Researcher: A tryptophan on a loop marks this site on the C1q domain-containing protein of Pinctada imbricata. The target sequence is: MAPIAFFAELGHTLDKPNVGSPVIFDVVHLNDGNAYNNIHGVFTAPVSGLYHFTLELASPNEGSALHKVRVQMMRSWYVVGYVFLDGDGPYWSKSSATATLHLSRGDDIWVKVMYRDGQAQIAGSSYHSIFSGFLIRSV

The starting design, a minibinder of 77 residues, is: DEEKKELIEKLIADFLNNGYSEEYLDFFSALYVALLKGEDLSSEELIEILKEFVDYKGFDASDYEIMLSFLKKYGLI

A model of the two together, with the target as the first chain:
């Protein structure tokens, strides 16, 4: 069986992303098995099995004060992880979440904006914000 | 379809403007993503998924009725 794995990044900085919206990691570096859709920002499990996912975000700061953005890693309708980028100073912040999950074929893994405040930004390009995953073993 | 996607966007905005729990948005955001993918969910399927979501979250009957009323208000069921 060919490998199932993806690695994508956010191509452009998102400014004040809408709460409830998906974060679309649109720049694809790897998409073996073509299970990741970079138009919608969704990984869909093509086979039932054990999977691993990594989500890492950076929040830039161009000298602003309050800048908060929080996202959730979603398995279809359910939260499986969080990334909080809470800041109030002239510093970039960076945070990550991972999840190891048994998925059924057709389960979606995607990233949802949970909360934002102030100069909320998610840094794009240069691998600042990435979303990746792979199949460990099918069932 | 495009009409359902537009209705979900209005529903999400309505929830946020009324200060309802952001945990309800997990359901409506996931519905939005499903519609973006072209999934065709019947009213019966939506109601069943909502019941499962309510049970998963530990929500009660009043939460279910609030969320169900929004599905009805925006013509999704």

Modeller: That tryptophan is the target's Trp77, and the binder's second and third helices lie against it. All structures and binding effects here are computed, so experiments might show something different. Each round alters the baseline, the best binder so far, and only improvements carry forward.

Researcher: Does binding rise after p.Asp26Asn with p.Tyr56Glu?

Modeller: Yes, predicted binding rises greatly, and both enter the baseline. In binder helix 2, Asn26 trades aspartate's salt bridge to target Lys112 for a hydrogen bond, stays against Met74 and reaches Trp77. In helix 3, Glu56 hydrogen-bonds to target Tyr78, where tyrosine only rested. These polar pairings may fit better, but neither substitution can take sole credit.

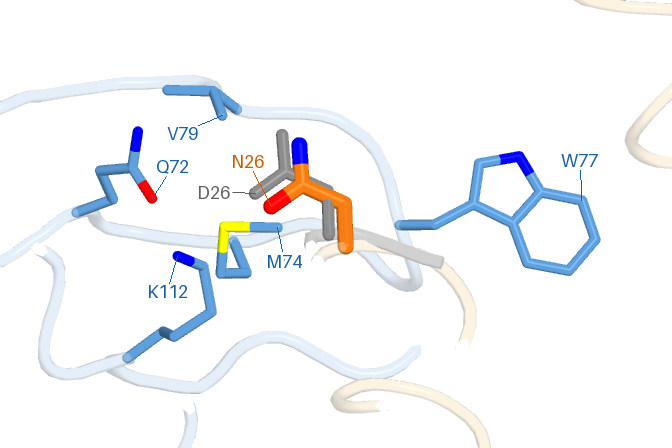
Here p.Asp26Asn is shown with the old side chain gray, the new one orange, and target residues including Met74, Trp77 and Lys112 blue. The close-ups each come from a single predicted structure, whose polar contacts are dashed; a bond that most other predictions lack is treated as absent in the text.

Researcher: How would p.Ser29Leu change engagement with the target?

Modeller: It weakens predicted engagement. Ser29, in binder helix 2, hydrogen-bonds to the backbone of target Gly20. Leucine keeps the contacts with target Trp110 and Lys112 but has no hydroxyl for that bond, and its extra nonpolar surface apparently cannot compensate.

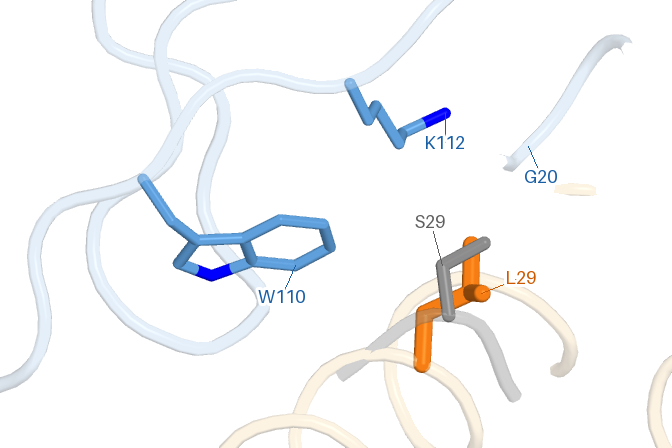
The p.Ser29Leu substitution is shown with target Gly20, Trp110 and Lys112.

Researcher: With p.Val33Ile, does the binder become less sticky?

Modeller: Yes, it is predicted to be less sticky. Either side chain at this helix 2 position touches target Pro22, Val42 and Trp110, so the contacts do not explain the loss. There may be little room for another carbon.

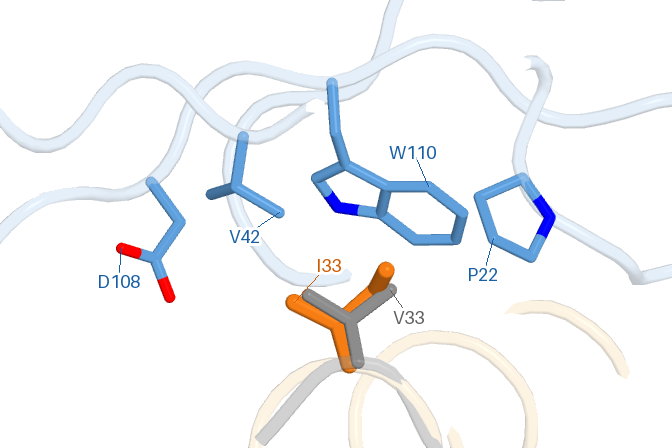
Target Pro22, Val42, Asp108 and Trp110 are drawn around p.Val33Ile.

Researcher: Does binding rise after p.Glu56Phe?

Modeller: No, computed binding falls. Phenylalanine lies against target Trp77 and Tyr78 but gives up the hydrogen bond to Tyr78. Binder Glu22 also loses its bond to target Gln72, and binder Phe27 leaves Trp77. A polar partner seems to suit Tyr78 better than another ring.

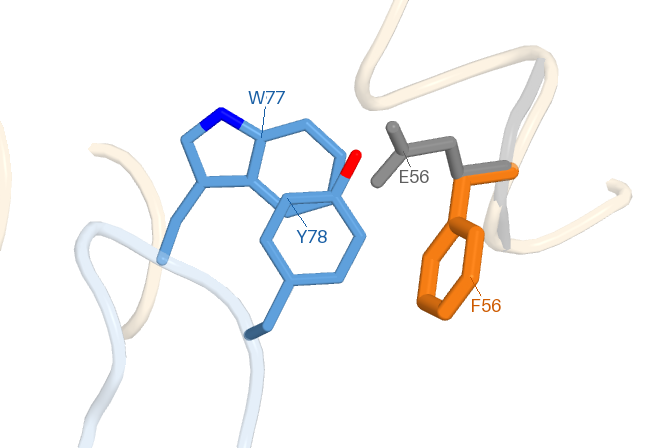
The p.Glu56Phe substitution appears beside target Trp77 and Tyr78, with the old binder laid onto the new pose.

Researcher: How would p.Ala30Gly with p.Phe53Met change engagement?

Modeller: They sharply weaken modelled engagement. Binder Ala30 rests on target Trp77, whereas glycine only grazes that region. In helix 3, Met53 keeps phenylalanine's contact with Trp77 and adds target Tyr78. Glycine may leave a gap or loosen helix 2, and losing the ring may also matter, but the effects cannot be separated.

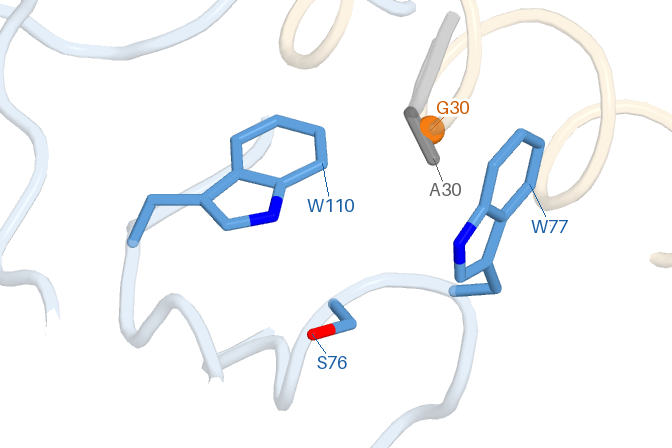
The p.Ala30Gly substitution is shown with target Ser76, Trp77 and Trp110.

Researcher: Is the binder less sticky with p.Phe53Trp?

Modeller: Yes, far less sticky in the prediction. The larger ring still meets target Trp77, but binder Phe27 loses its own contact there. The added bulk probably disturbs the way neighbouring side chains share that tryptophan.

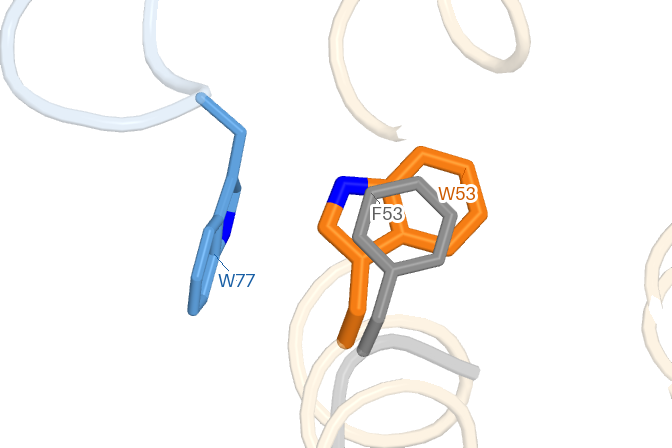
Target Trp77 is drawn beside p.Phe53Trp.

Researcher: Does binding rise after p.Leu16Ala?

Modeller: Yes, predicted binding rises, and Ala16 joins the baseline. This helix 1 position touches target Val19 before and after. Binder Ile12 now reaches target Gly20, while binder Ser29 loses contact with target Lys112. A smaller side chain may let the helix settle closer to the loop.

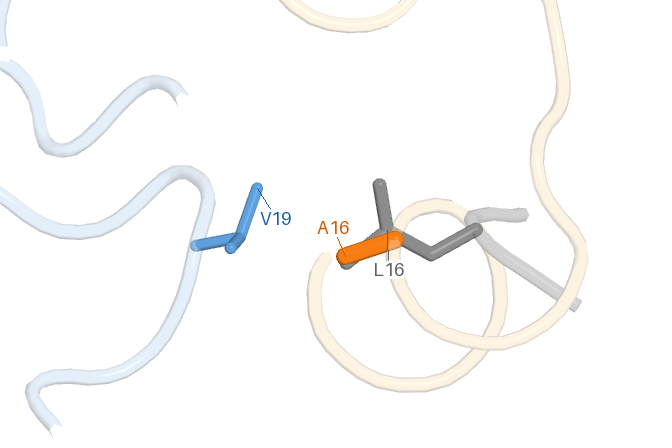
The p.Leu16Ala substitution is shown with target Val19.

Researcher: What does p.Phe53Tyr do to engagement?

Modeller: It weakens computed engagement. The ring stays on target Trp77, and binder Glu56 gains a hydrogen bond there, but binder Asn26 and Ala30 lose contact with target Trp77 and Ser76, respectively. Accommodating the hydroxyl may shift the fit around this loop.

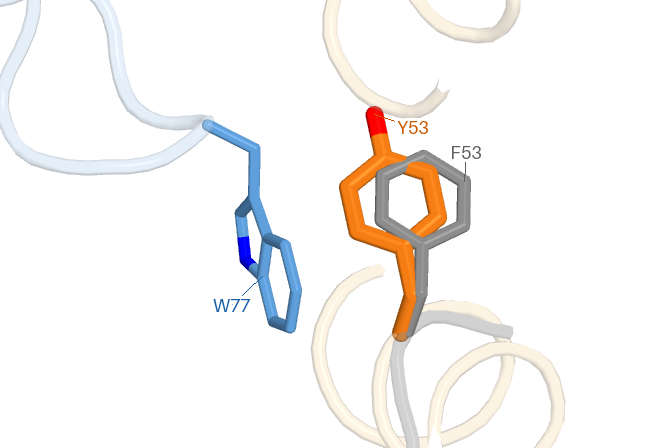
Target Trp77 is drawn beside p.Phe53Tyr.

Researcher: Does p.Ile12Arg make the binder less sticky?

Modeller: Yes, it is expected to be much less sticky. Arginine in helix 1 keeps isoleucine's contact with target Gly20 and even adds a hydrogen bond to the backbone of Val19, so the contacts leave the drop unexplained. Confining a long, charged side chain there could be costly.

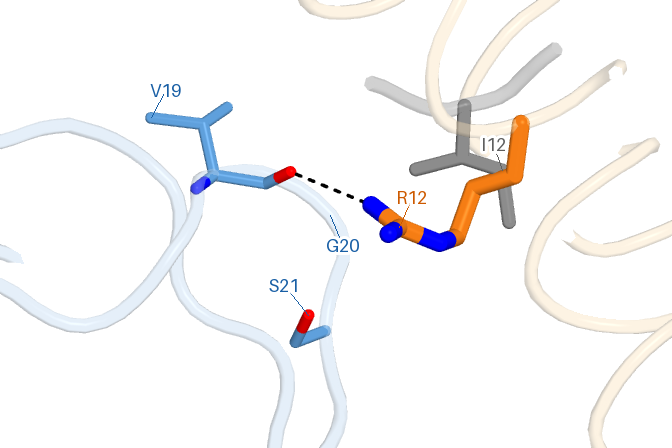
The p.Ile12Arg substitution appears with target Val19, Gly20 and Ser21.

Researcher: Does binding rise after p.Ala16Lys?

Modeller: No, predicted binding falls steeply. Lysine touches target Val19 just as alanine does, so no lost contact accounts for it. Since alanine also outperforms leucine, I infer that this spot beside a nonpolar valine prefers something small and uncharged.

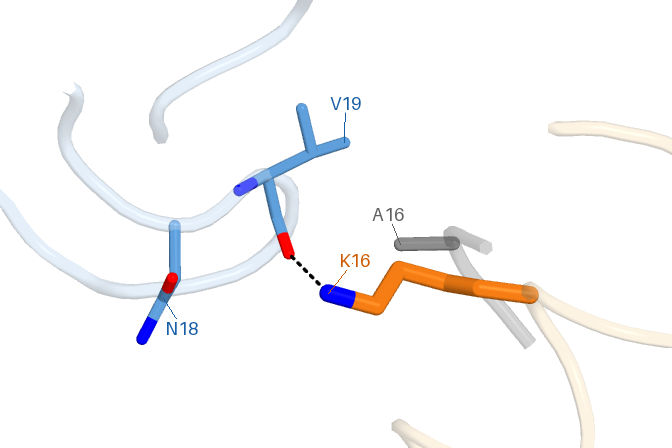
Target Asn18 and Val19 are drawn beside p.Ala16Lys.

Researcher: How would p.Phe27Gln change engagement?

Modeller: It greatly weakens predicted engagement. Phe27, in binder helix 2, lies against target Trp77. The variant cannot be placed reliably on the target, so its contacts are unknown, but replacing a ring with a polar amide plausibly removes important support for the tryptophan.

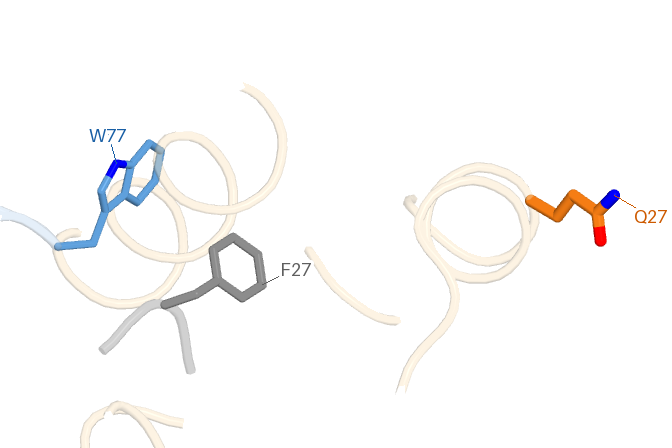
The p.Phe27Gln variant is laid onto the earlier design's pose beside target Trp77.

Researcher: With p.Asn26Gln, is the binder less sticky?

Modeller: Yes, less sticky as modelled. Glutamine keeps target Met74 and reaches Val79, but loses Trp77 and the hydrogen bond to Lys112, which instead forms a salt bridge with binder Glu22. One more methylene seems to carry the amide out of position.

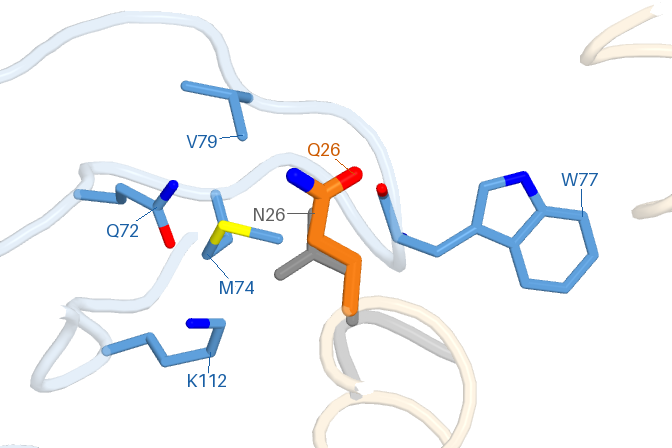
The p.Asn26Gln substitution is shown with target Met74, Trp77, Val79 and Lys112.

Researcher: Does binding rise after p.Ala16Asp with p.Phe53Leu?

Modeller: No, computed binding drops a long way. Binder Asp16 still touches target Val19, and binder Leu53 still touches target Trp77, but the binder's Phe27 and Ile49 both come away from that tryptophan. A charge beside valine, a looser hydrophobic cluster, or both could be responsible.

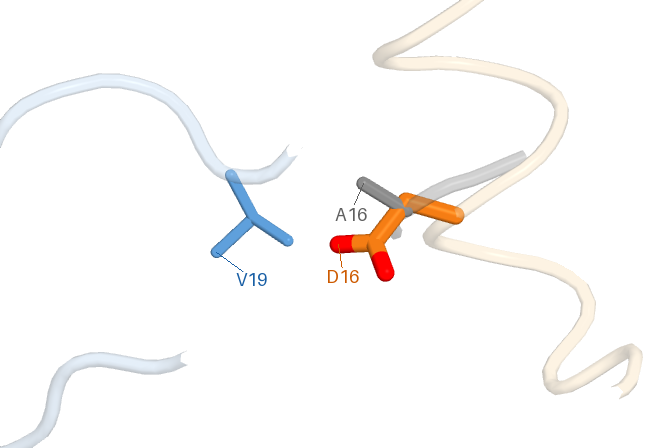
Target Val19 is drawn beside p.Ala16Asp.

Researcher: How does p.Leu36Lys affect engagement?

Modeller: It weakens modelled engagement. At this helix 2 position, both residues lean on target His40 and hydrogen-bond to it through their backbone. The contacts offer no explanation, though leucine's branched, nonpolar surface may suit the histidine ring better than a flexible, charged chain.

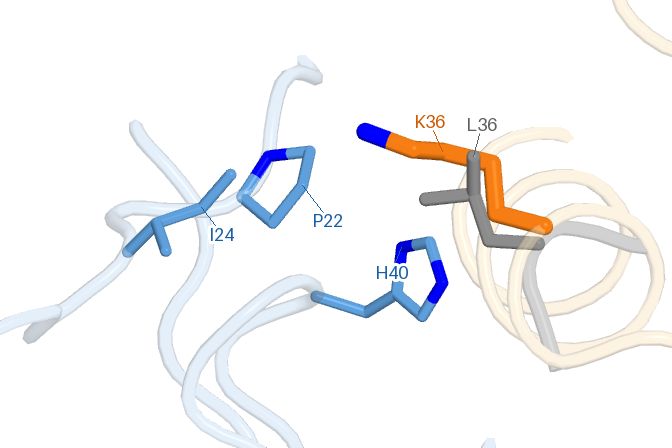
The p.Leu36Lys substitution appears with target Pro22, Ile24 and His40.

Researcher: Does the binder become less sticky with p.Ala30Leu?

Modeller: Yes, it is predicted to be far less sticky. Leucine keeps target Ser76 and Trp77 and adds Trp110. Further along helix 2, however, binder Val33 leaves target Val42, and binder Leu36 and Lys37 lose their hydrogen bonds to target His40 and Thr44. The larger side chain probably wedges that end of the helix away.

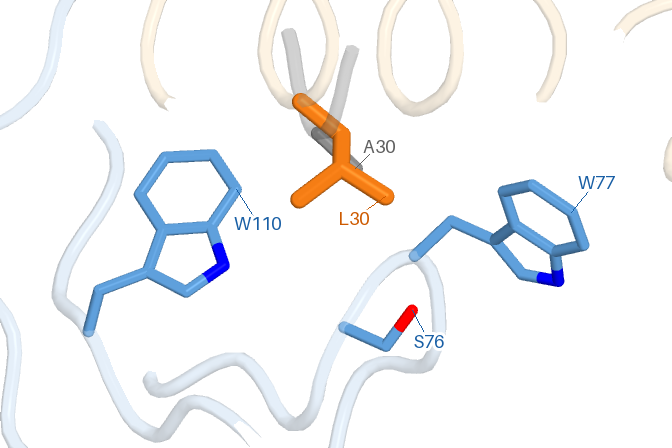
Target Ser76, Trp77 and Trp110 are drawn around p.Ala30Leu.

Researcher: Does binding rise after p.Leu25Tyr with p.Glu56Met?

Modeller: No, predicted binding falls sharply, and no dependable bound arrangement emerges. In the baseline, Leu25 in helix 2 touches target Gly20, and binder Glu56 hydrogen-bonds to target Tyr78. Tyrosine might crowd the glycine's loop, and methionine is a poor substitute for a carboxylate, but neither can be blamed alone.

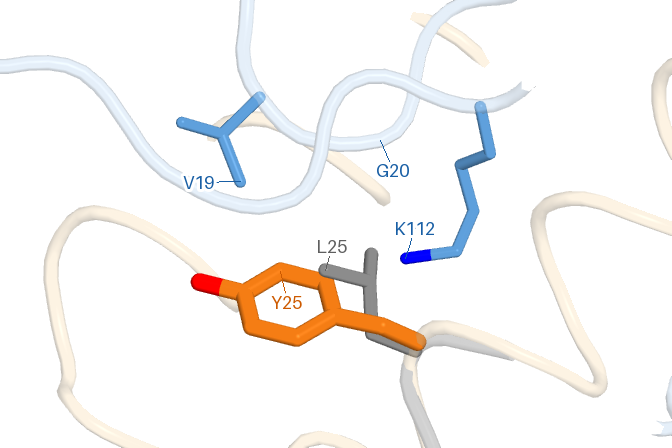
The p.Leu25Tyr substitution is shown with target Val19, Gly20 and Lys112.

Researcher: How would p.Glu22Lys with p.Leu36Met change engagement?

Modeller: They greatly weaken computed engagement. Glu22, in binder helix 2, hydrogen-bonds to target Gln72, whereas lysine merely brushes target Met114. Binder Met36 keeps leucine's interactions with target His40. The visible loss accompanies the charge reversal, although this round does not isolate its effect.

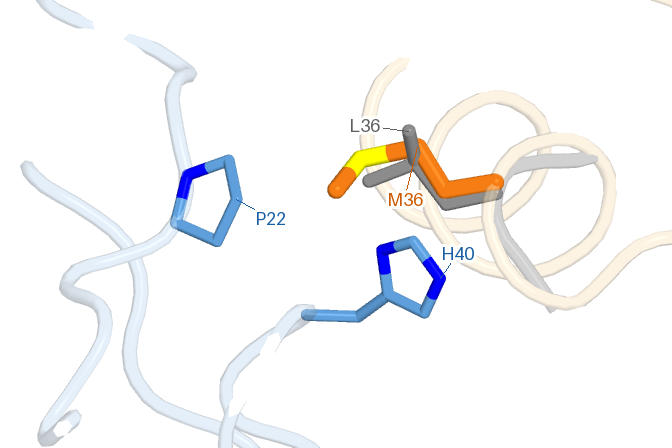
Target Pro22 and His40 are drawn beside p.Leu36Met.

Researcher: Is the binder less sticky with p.Asn26His and p.Ile49Phe?

Modeller: Yes, less sticky in the prediction. Binder His26 keeps target Met74 and Trp77 but lacks the hydrogen bond to Lys112. In helix 3, Phe49 touches Trp77 as isoleucine does, and binder Glu52 and Glu56 gain contacts there. The missing bond recalls p.Asn26Gln, but either substitution could contribute.

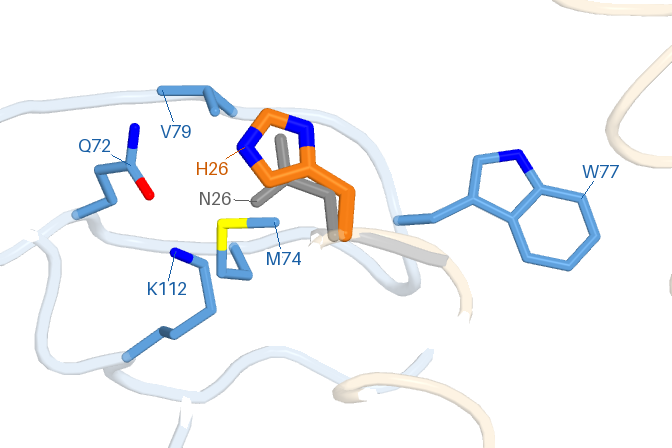
The p.Asn26His substitution appears with target residues including Met74, Trp77 and Lys112.

Researcher: Does binding rise after p.Ile49Met?

Modeller: Yes, predicted binding rises, and Met49 enters the baseline. It stays against target Trp77, which gains a contact from binder Glu52 and a hydrogen bond from binder Glu56. Flexible methionine may help helix 3 settle around the ring. The previous round shows the same gains, so they are not sufficient alone; here binder Asn26 also keeps its bond to target Lys112.

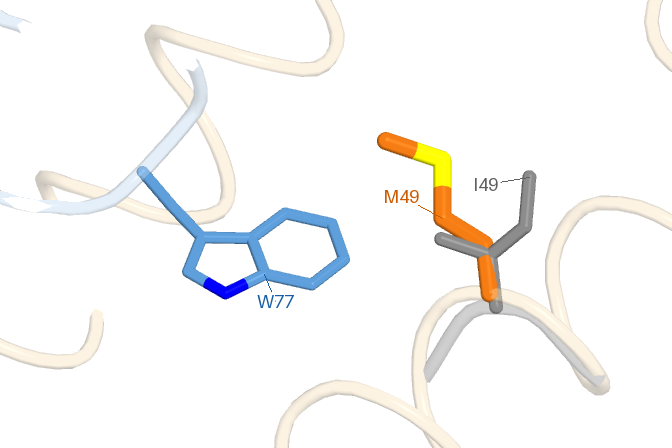
Target Trp77 is drawn beside p.Ile49Met.

Researcher: Which design is best overall?

Modeller: The one carrying p.Leu16Ala, p.Asp26Asn, p.Ile49Met and p.Tyr56Glu. It is predicted to bind far better than the starting design, with a confidently modelled interface. Its sequence is: DEEKKELIEKLIADFANNGYSEEYLNFFSALYVALLKGEDLSSEELIEMLKEFVDEKGFDASDYEIMLSFLKKYGLI

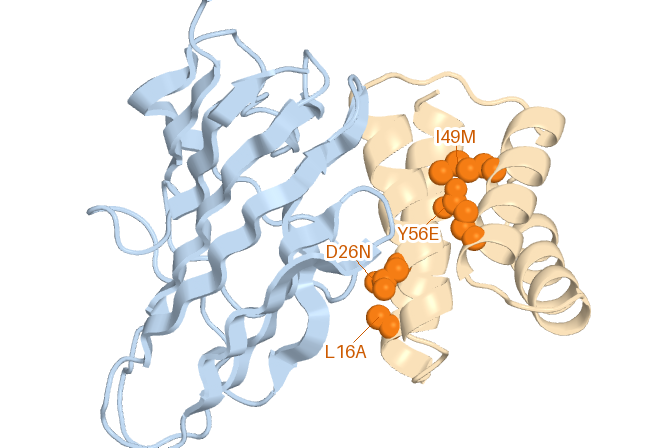
The whole final complex is shown with the target pale blue, the binder pale orange, and side chains that differ from the start as orange spheres.

Researcher: What does this target want from a binder?

Modeller: The predictions favor a close, largely nonpolar fit around target Trp77, supplied by binder Phe27, Ala30, Met49 and Phe53. Size appears to matter: alanine beats leucine at position 30, and phenylalanine beats tyrosine and tryptophan at 53.

Around that cluster, they favor polar groups with suitable reach. Binder Asn26 pairs with target Lys112, binder Ser29 with the backbone of target Gly20, and binder Glu56 with target Trp77 and Tyr78. Binder Glu22 bonds to target Gln72, and binder Lys37 to target Thr44 and Asp108, though neither is tested alone.

Elsewhere they favor modest nonpolar side chains: binder Ile12 and a small Ala16 against the target's Val19 and Gly20 loop, binder Val33 against target Val42 and Trp110, and binder Leu36 against target His40. They disfavor positive charge at binder positions 12, 16 and 36, extra bulk at 29, 30, 33 and 53, a polar amide at 27, and trading a well-placed hydrogen bond for more nonpolar contact.